# Designing an antibody against an I42 family protease inhibitor

The target is a protease inhibitor I42 family protein from *Candidatus* Methanarcanum hacksteinii, possibly a single domain of it: MEDRVKLAVGETKEIILDSNPTTGYSWSIIRSDGLEVIEEFISDDTNGPVCGAGGKQHYRLSAKCPGGYEFMATYHKSWENDAIETFSLKIDVE

The starting binder is an antibody Fv: VH: EVQLVESGGALVQPGRSLRLSCAASGFTFSNYRMHWVRQAPGKGLEWVSGISHNGIFIGYADSVKGRFTISRDNAKNSLYLQVNSLRAEDTALYYCVKGPNGKIMIVENLPEFTYWGQGTLVTVSS VL: DIVMTQFPLSLPVTPGEPASISCRSSQSLQSLFGSNFLDWYLQKPGQSPQLLIYLVSNRYSGVPDRFSGSGSGTDFTLKISRVEAEDVGVYYCMQSLRRETFGQGTRLEIK

Structure prediction before any mutation:
Amino acid sequence: MEDRVKLAVGETKEIILDSNPTTGYSWSIIRSDGLEVIEEFISDDTNGPVCGAGGKQHYRLSAKCPGGYEFMATYHKSWENDAIETFSLKIDVE
Amino acid sequence: EVQLVESGGALVQPGRSLRLSCAASGFTFSNYRMHWVRQAPGKGLEWVSGISHNGIFIGYADSVKGRFTISRDNAKNSLYLQVNSLRAEDTALYYCVKGPNGKIMIVENLPEFTYWGQGTLVTVSS
Amino acid sequence: DIVMTQFPLSLPVTPGEPASISCRSSQSLQSLFGSNFLDWYLQKPGQSPQLLIYLVSNRYSGVPDRFSGSGSGTDFTLKISRVEAEDVGVYYCMQSLRRETFGQGTRLEIK
């Protein structure tokens, strides 16, 4: 799925993707050139992923310069390239 | 108009099983996360289970884990909850609930429980 | 699980007066990025719950301006500026930062 958003320089956007790292799958960013990206996984269980819970992968996106950017991530096992989910977002910074 | 119609609730003895169904219409069902939320008579709300738009991600409340199974059939616009090994504390009105669009994951656009059905009543009594 | 505690549990109000309902969480509902994952729901007598406010302060479509939400971290408030008869029911806060949990509910009644 692809979507498009507009940001001002320095404005942020937060994205949340489902994730269950206990299955060996995780999100990997494959395109983010020119974007500042901060990420945090938040487990459904308050004890964290060690207790076998799924959760949500959070991303915060911003850019320092005007321009067109793309954020793309794939959900796969770390030892495999075969993604079972893809997320894509086009970002216009003004 | 969004419609969510639950069915399958009944009066049953402890240890029995039921299959709850929810028929959805008025939206593109296959794009949305779905939930079951229950309410014991005279009590508050309890989230029971959720399933992502494509069925890959599934969650359960600890109180039902191992006994309940959520599923969906996107071709039939239907959500299901198989409720096994029923206990008296499972007595409740079970709501089918429409969640956020799983294909648009920007926080500002993702309210959690936007539409609720009328519920189907499960009564577990000996 | 994150425990959600509401107070008061019962709130009798005279029509036209303001009302305020508090919700406290056992852990911060704020992500590293500043969003607070707290919603408010209303269940009117004999009805299914309905969404009022999401992400602390955003009114859902069709919700009157007299409803407002505020707070951050662990402490949140729902306010009704002037209570109307149609506002009676049970109000629930709910967090979705982690596995979804509800408060125990606040019953708003006309006295």

The site lies mostly on the target's strands. Heavy CDR3 pairs backbone to backbone with target Glu14 and Ile16, heavy CDR2 covers target Asp18, Tyr75 and Glu85, and the light chain spreads over target Ile38 to Thr46 and His58 to Arg60.

Antibody residues are marked heavy or light, and numbering is sequential along each chain. All structures and outcomes come from computation, not experiment. Each design is built on and compared with the baseline, the best design so far.

## 1. What happens when light Ser31 changes to Lys?

This CDR1 serine hydrogen-bonds to target Glu14. With lysine, predicted binding is about the same, and the baseline stays. Lysine gives up the bond and rests against target Ile42, which may offset the loss.

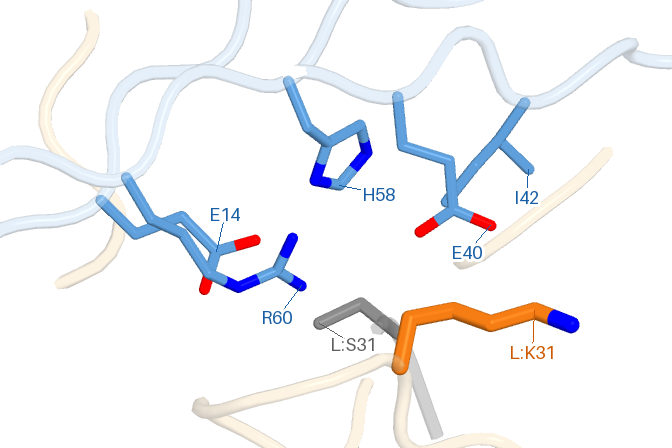
Light Ser31 to Lys near target Glu14 and Ile42, with the old side chain gray, the new one orange and target residues blue. Each close-up shows one of several predicted models, with close polar atoms joined by dashes; only those that persist from model to model count as bonds in the text.

## 2. What about light Ser31 to Gly with light Phe33 to Tyr?

The serine bonds to target Glu14, while the phenylalanine lies against target Glu14, Ile38, Glu39, His58, Tyr59 and Arg60. This design is predicted to bind more weakly and is dropped. Glycine makes no lasting contact, tyrosine retains only target Ile38 and Arg60, and light Leu32 loses its backbone hydrogen bond to target Glu40. Either change, or both, could be responsible.

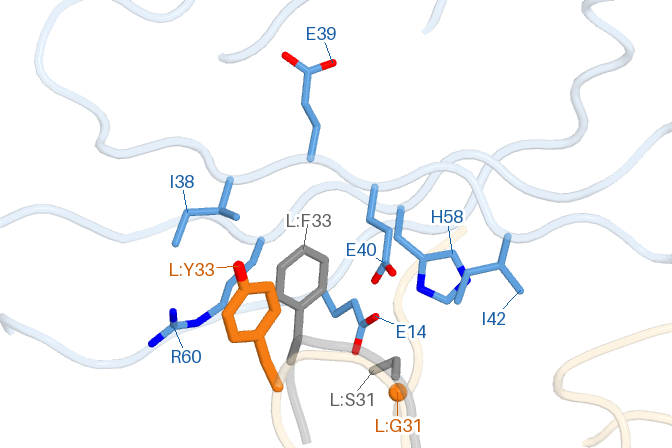
Light Ser31 to Gly and Phe33 to Tyr, near target Glu14, Ile38 and Arg60.

## 3. What does heavy Val107 to Ser do?

This CDR3 valine shares a backbone hydrogen bond with target Glu14 and touches both it and Ile16. The modelled interaction is essentially unchanged, so valine stays. Serine loses the packing but preserves the bond, suggesting that the backbone matters more here.

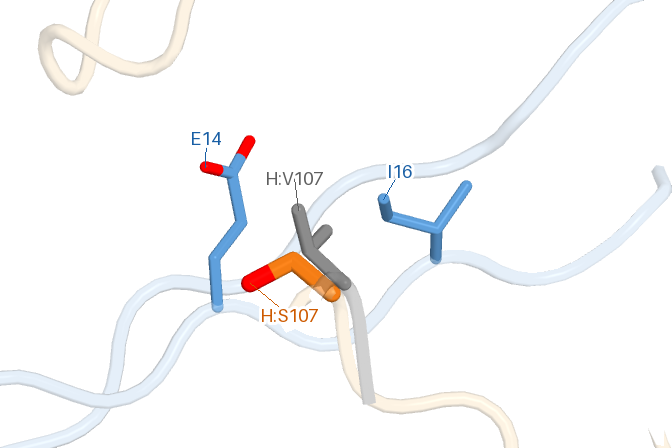
Heavy Val107 to Ser, beside target Glu14 and Ile16.

## 4. How does heavy Lys103 to Arg fare?

The lysine leans on target Met1. Predicted binding holds level, and the change is not kept. Arginine only grazes that methionine, so this contact probably contributes little.

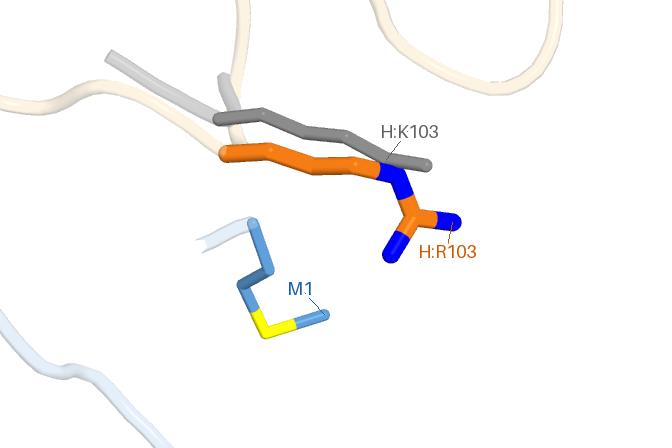
Heavy Lys103 to Arg, beside target Met1.

## 5. What follows from light Phe33 to Lys?

The ring covers target Glu14, Ile38, Glu39 and His58 to Arg60. The design is expected to bind about as well as the baseline, which stands. Lysine finds no steady partner, but heavy Glu108 gains a salt bridge to target Arg60 and light Ser31 a hydrogen bond to target His58. These may compensate for the ring.

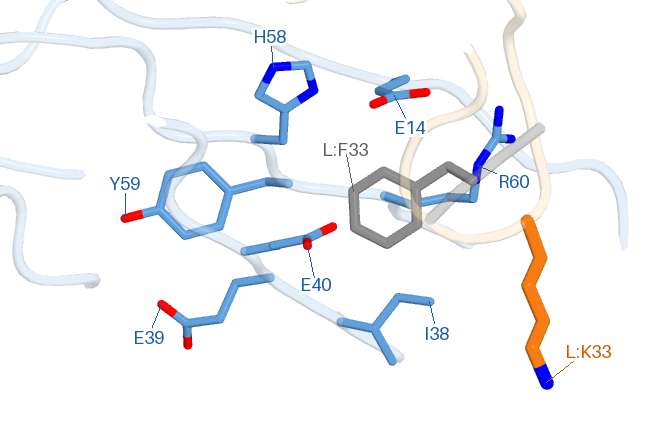
Light Phe33 to Lys, near target Ile38, His58 and Arg60.

## 6. What does heavy Val107 to Tyr do?

Valine sits against target Glu14 and Ile16, bonded to the backbone of the former. Tyrosine is predicted to destabilize the complex and is discarded. It still touches target Ile16, but its backbone bond disappears, as does the one between heavy Met105 and target Ile16. The bulky ring probably pushes the paired backbones apart.

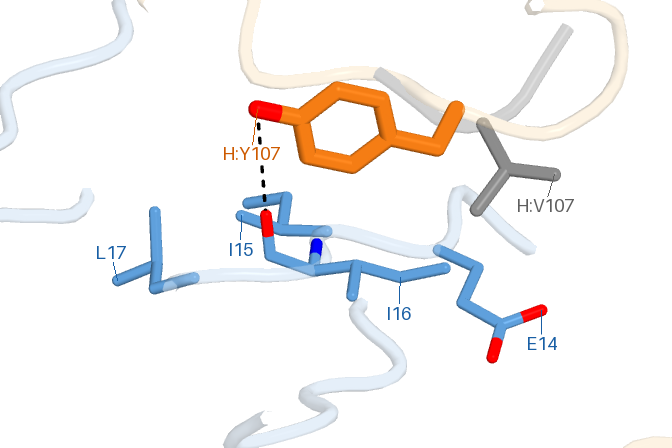
Heavy Val107 to Tyr, along target Glu14 to Leu17.

## 7. What happens when heavy Phe57 changes to Ile?

This CDR2 ring rests on target Asp18, Ser19 and Tyr75. The modelled interaction gets weaker, so phenylalanine stays. Isoleucine reaches the same residues, so its contacts alone do not explain the result. A branched side chain may fit this surface less closely than a flat ring.

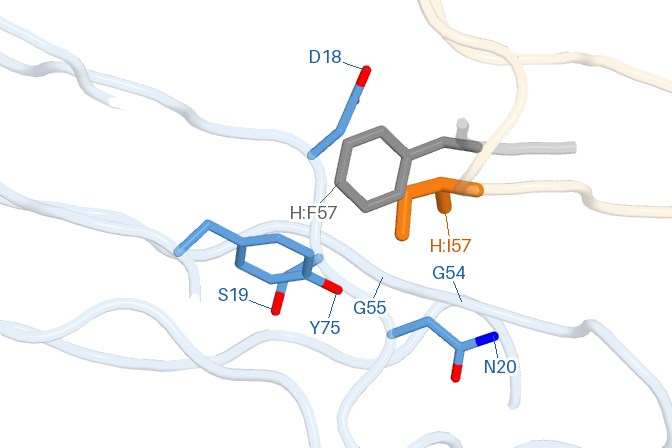
Heavy Phe57 to Ile, near target Asp18, Ser19 and Tyr75.

## 8. How does light Phe33 to Leu compare?

Phenylalanine occupies the patch around target Ile38, His58 and Arg60. Predicted affinity is similar, and the baseline remains. Leucine keeps most of the packing and adds a backbone hydrogen bond with target Arg60, so an aromatic ring appears unnecessary.

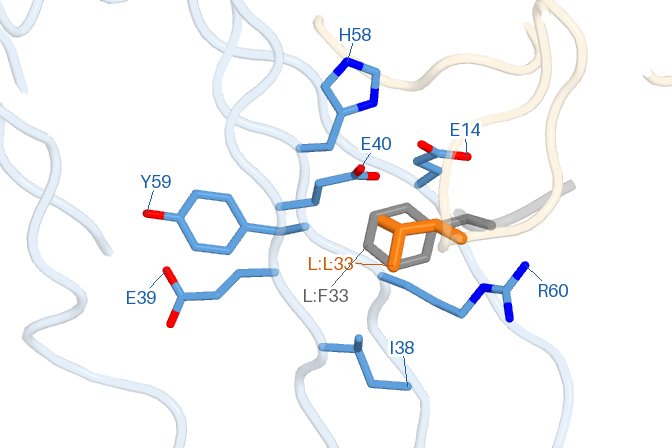
Light Phe33 to Leu, near target Ile38, His58 and Arg60.

## 9. What about heavy Phe57 to Val?

The phenylalanine contacts target Asp18, Ser19 and Tyr75. This design is expected to be a weaker binder and is set aside. Valine touches target Asp18, Ser19 and Asn20 but misses Tyr75, and heavy Arg33 ends up near the similarly charged target Lys56. Lost aromatic packing and repulsion may both contribute.

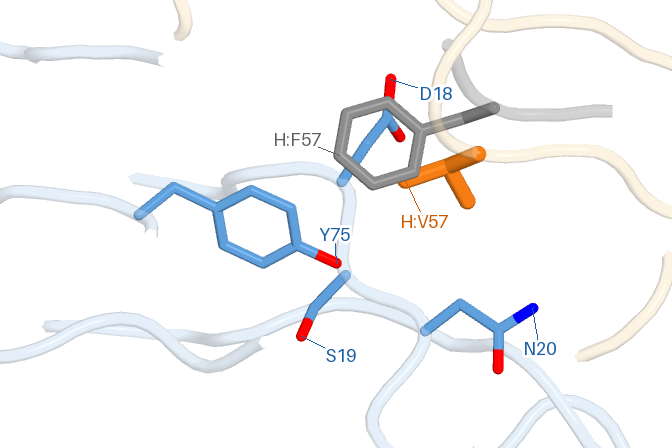
Heavy Phe57 to Val, near target Asp18, Ser19, Asn20 and Tyr75.

## 10. What do heavy Gly55 to Ser and heavy Met105 to Lys do together?

The glycine has no steady target contact, while the methionine pairs with the backbone of target Ile16 and touches Ile16 and Leu17. The design is predicted to bind more tightly and becomes the baseline.

Serine also makes no steady contact. Lysine keeps the backbone bond and lies against target Leu17 and Phe87, while heavy Ile106 now reaches target Val5. Lysine's long hydrocarbon stem may suit this nonpolar patch, and its charge the acidic target, but neither change is tested alone.

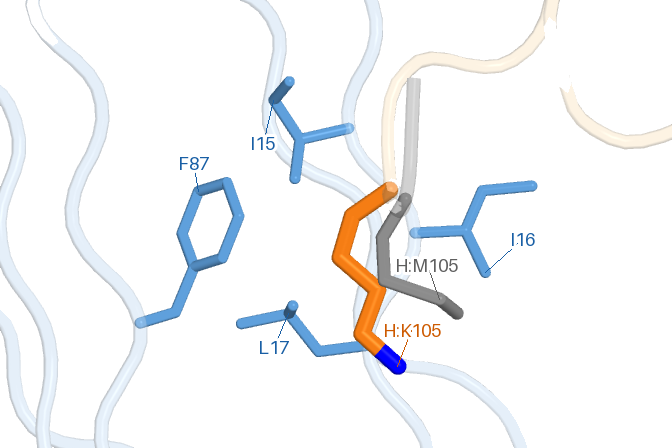
Heavy Met105 to Lys, near target Ile16, Leu17 and Phe87.

## 11. How does heavy Phe57 to Trp fare?

In the new baseline, the ring still meets target Asp18, Ser19 and Tyr75. The modelled interaction gets much weaker, and the change is dropped. Tryptophan keeps target Asp18 and hydrogen-bonds to Asp44 but leaves Ser19 and Tyr75, while heavy Arg33 again approaches target Lys56. The larger ring probably cannot sit where phenylalanine does.

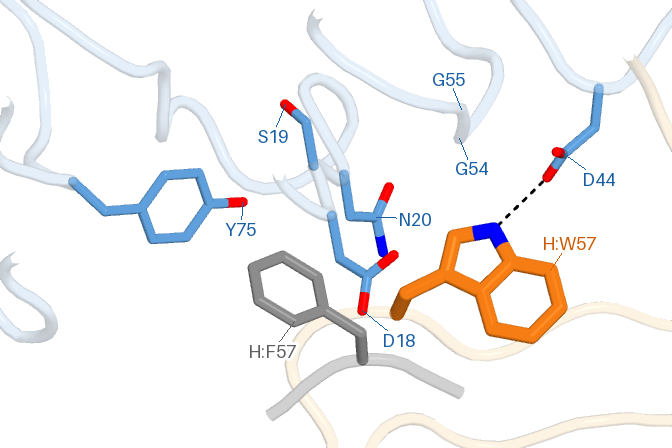
Heavy Phe57 to Trp, near target Asp18, Asp44 and Tyr75.

## 12. What about heavy Lys105 to Phe with light Arg98 to Glu?

The lysine pairs with target Ile16 and touches Leu17 and Phe87. The arginine lies along target Ile42, Asp44 and Thr46 and bonds to the backbone of Ser43. The design is predicted to bind far more weakly and is discarded. The antibody cannot be placed reliably, so its new contacts are unknown. Glutamate may be repelled by target Asp44, but the two changes cannot be separated.

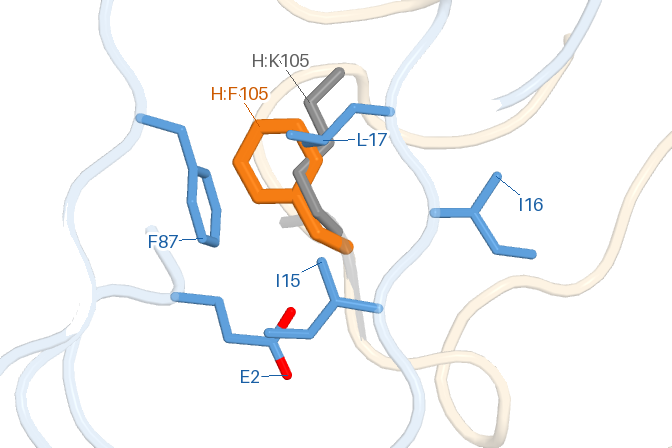
Heavy Lys105 to Phe, with target Ile16, Leu17 and Phe87.

## 13. What happens when light Ser31 changes to Asn?

Serine hydrogen-bonds to target Glu14. Asparagine is predicted to stabilize the complex and joins the baseline. It preserves that bond and also bonds to and packs against target His58. Its longer amide side chain probably lets it bridge the two strands. Heavy Ile106 and Val107 also gain contacts with target Lys13 and Ile15, respectively.

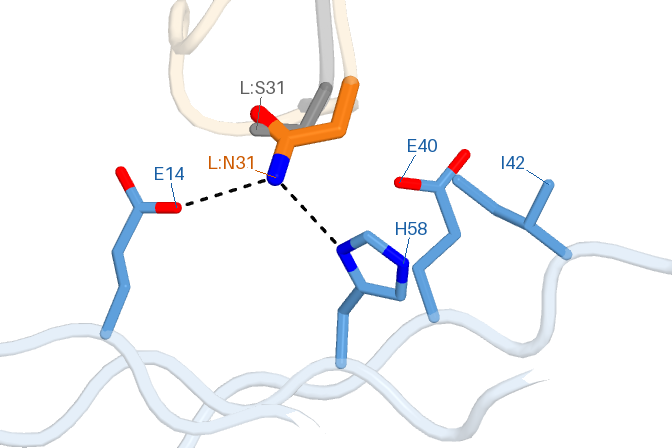
Light Ser31 to Asn, near target Glu14 and His58.

## 14. What does heavy Glu112 to Ala do?

This CDR3 glutamate has no lasting contact with the target. Predicted binding hardly moves, and the baseline stays. Alanine makes none either, suggesting that the charge matters little here.

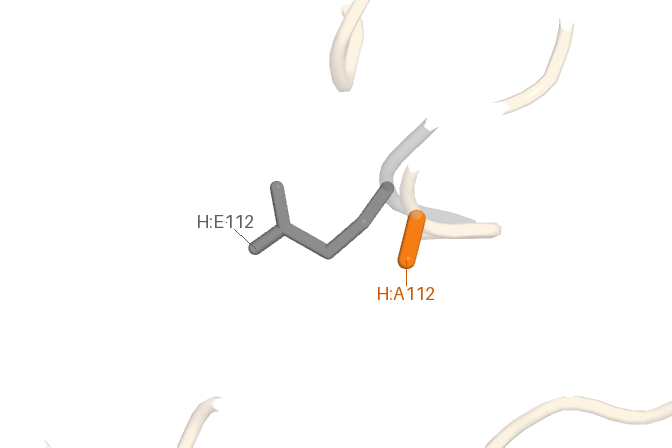
Heavy Glu112 to Ala, with no target residue close enough to draw.

## 15. How does heavy Thr114 to Asp compare?

The threonine sits away from the target. Expected affinity is about the same, so threonine stays. Aspartate is likewise out of reach, and although light Asn31 stops packing against target His58, there is no evident cost.

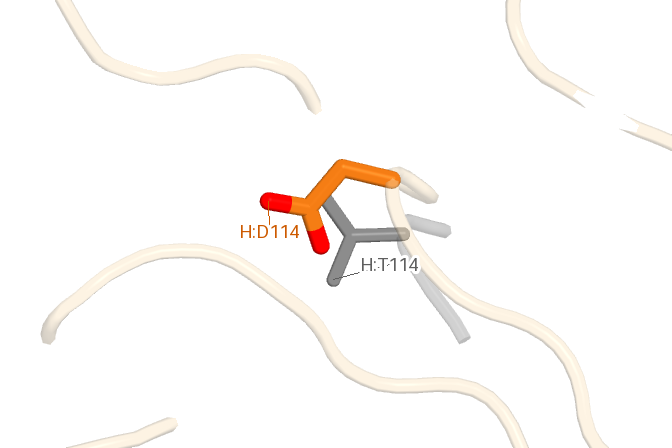
Heavy Thr114 to Asp, with no target residue nearby.

## 16. What follows from heavy Pro111 to Leu?

This CDR3 proline has no steady target partner. The design is expected to be a stronger binder and becomes the baseline. Leucine has no partner either, so contacts do not explain the gain. Removing proline's backbone constraint may let the loop settle more favorably.

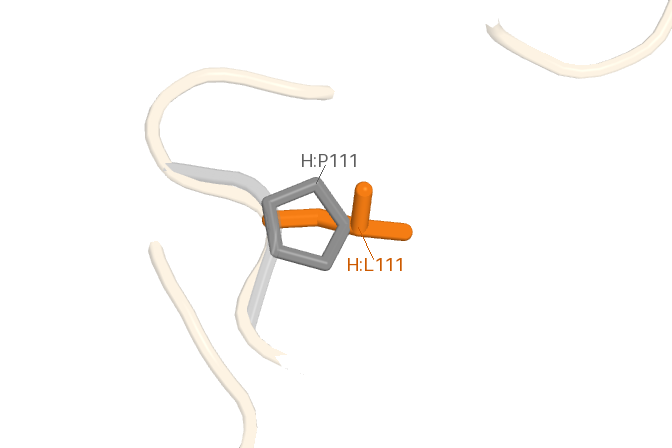
Heavy Pro111 to Leu, with no target residue in view.

## Which design comes out on top?

The best design carries heavy Gly55 to Ser, heavy Met105 to Lys, heavy Pro111 to Leu and light Ser31 to Asn. It is predicted to bind far more tightly than the start, with a confidently modelled interface.

Its sequence is: VH: EVQLVESGGALVQPGRSLRLSCAASGFTFSNYRMHWVRQAPGKGLEWVSGISHNSIFIGYADSVKGRFTISRDNAKNSLYLQVNSLRAEDTALYYCVKGPNGKIKIVENLLEFTYWGQGTLVTVSS VL: DIVMTQFPLSLPVTPGEPASISCRSSQSLQNLFGSNFLDWYLQKPGQSPQLLIYLVSNRYSGVPDRFSGSGSGTDFTLKISRVEAEDVGVYYCMQSLRRETFGQGTRLEIK

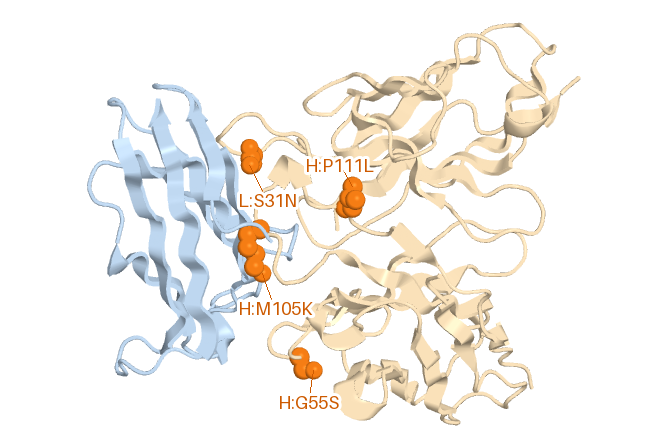
The final complex, with the target pale blue, the antibody pale orange and the changed side chains as orange spheres.

## What does this target want from a binder?

The predictions favor backbone pairing of heavy positions 105 and 107 with target Ile16 and Glu14. Valine or serine serves at heavy 107, while lysine at heavy 105 is favored in combination with heavy Ser55. Away from the contact surface, heavy 111 does better with leucine than proline.

Heavy 57 prefers phenylalanine against target Asp18, Ser19 and Tyr75, and light 31 prefers asparagine, which reaches both target Glu14 and His58. Light 33 tolerates leucine or lysine despite the original ring's broad contacts. The best design also retains salt bridges from heavy Arg33 and Glu108 to target Asp18 and Lys13, though neither is tested directly.

The predictions argue against tyrosine at heavy 107 and against isoleucine, valine or especially tryptophan at heavy 57. They also disfavor combining light Gly31 with light Tyr33 and, more strongly, heavy Phe105 with light Glu98.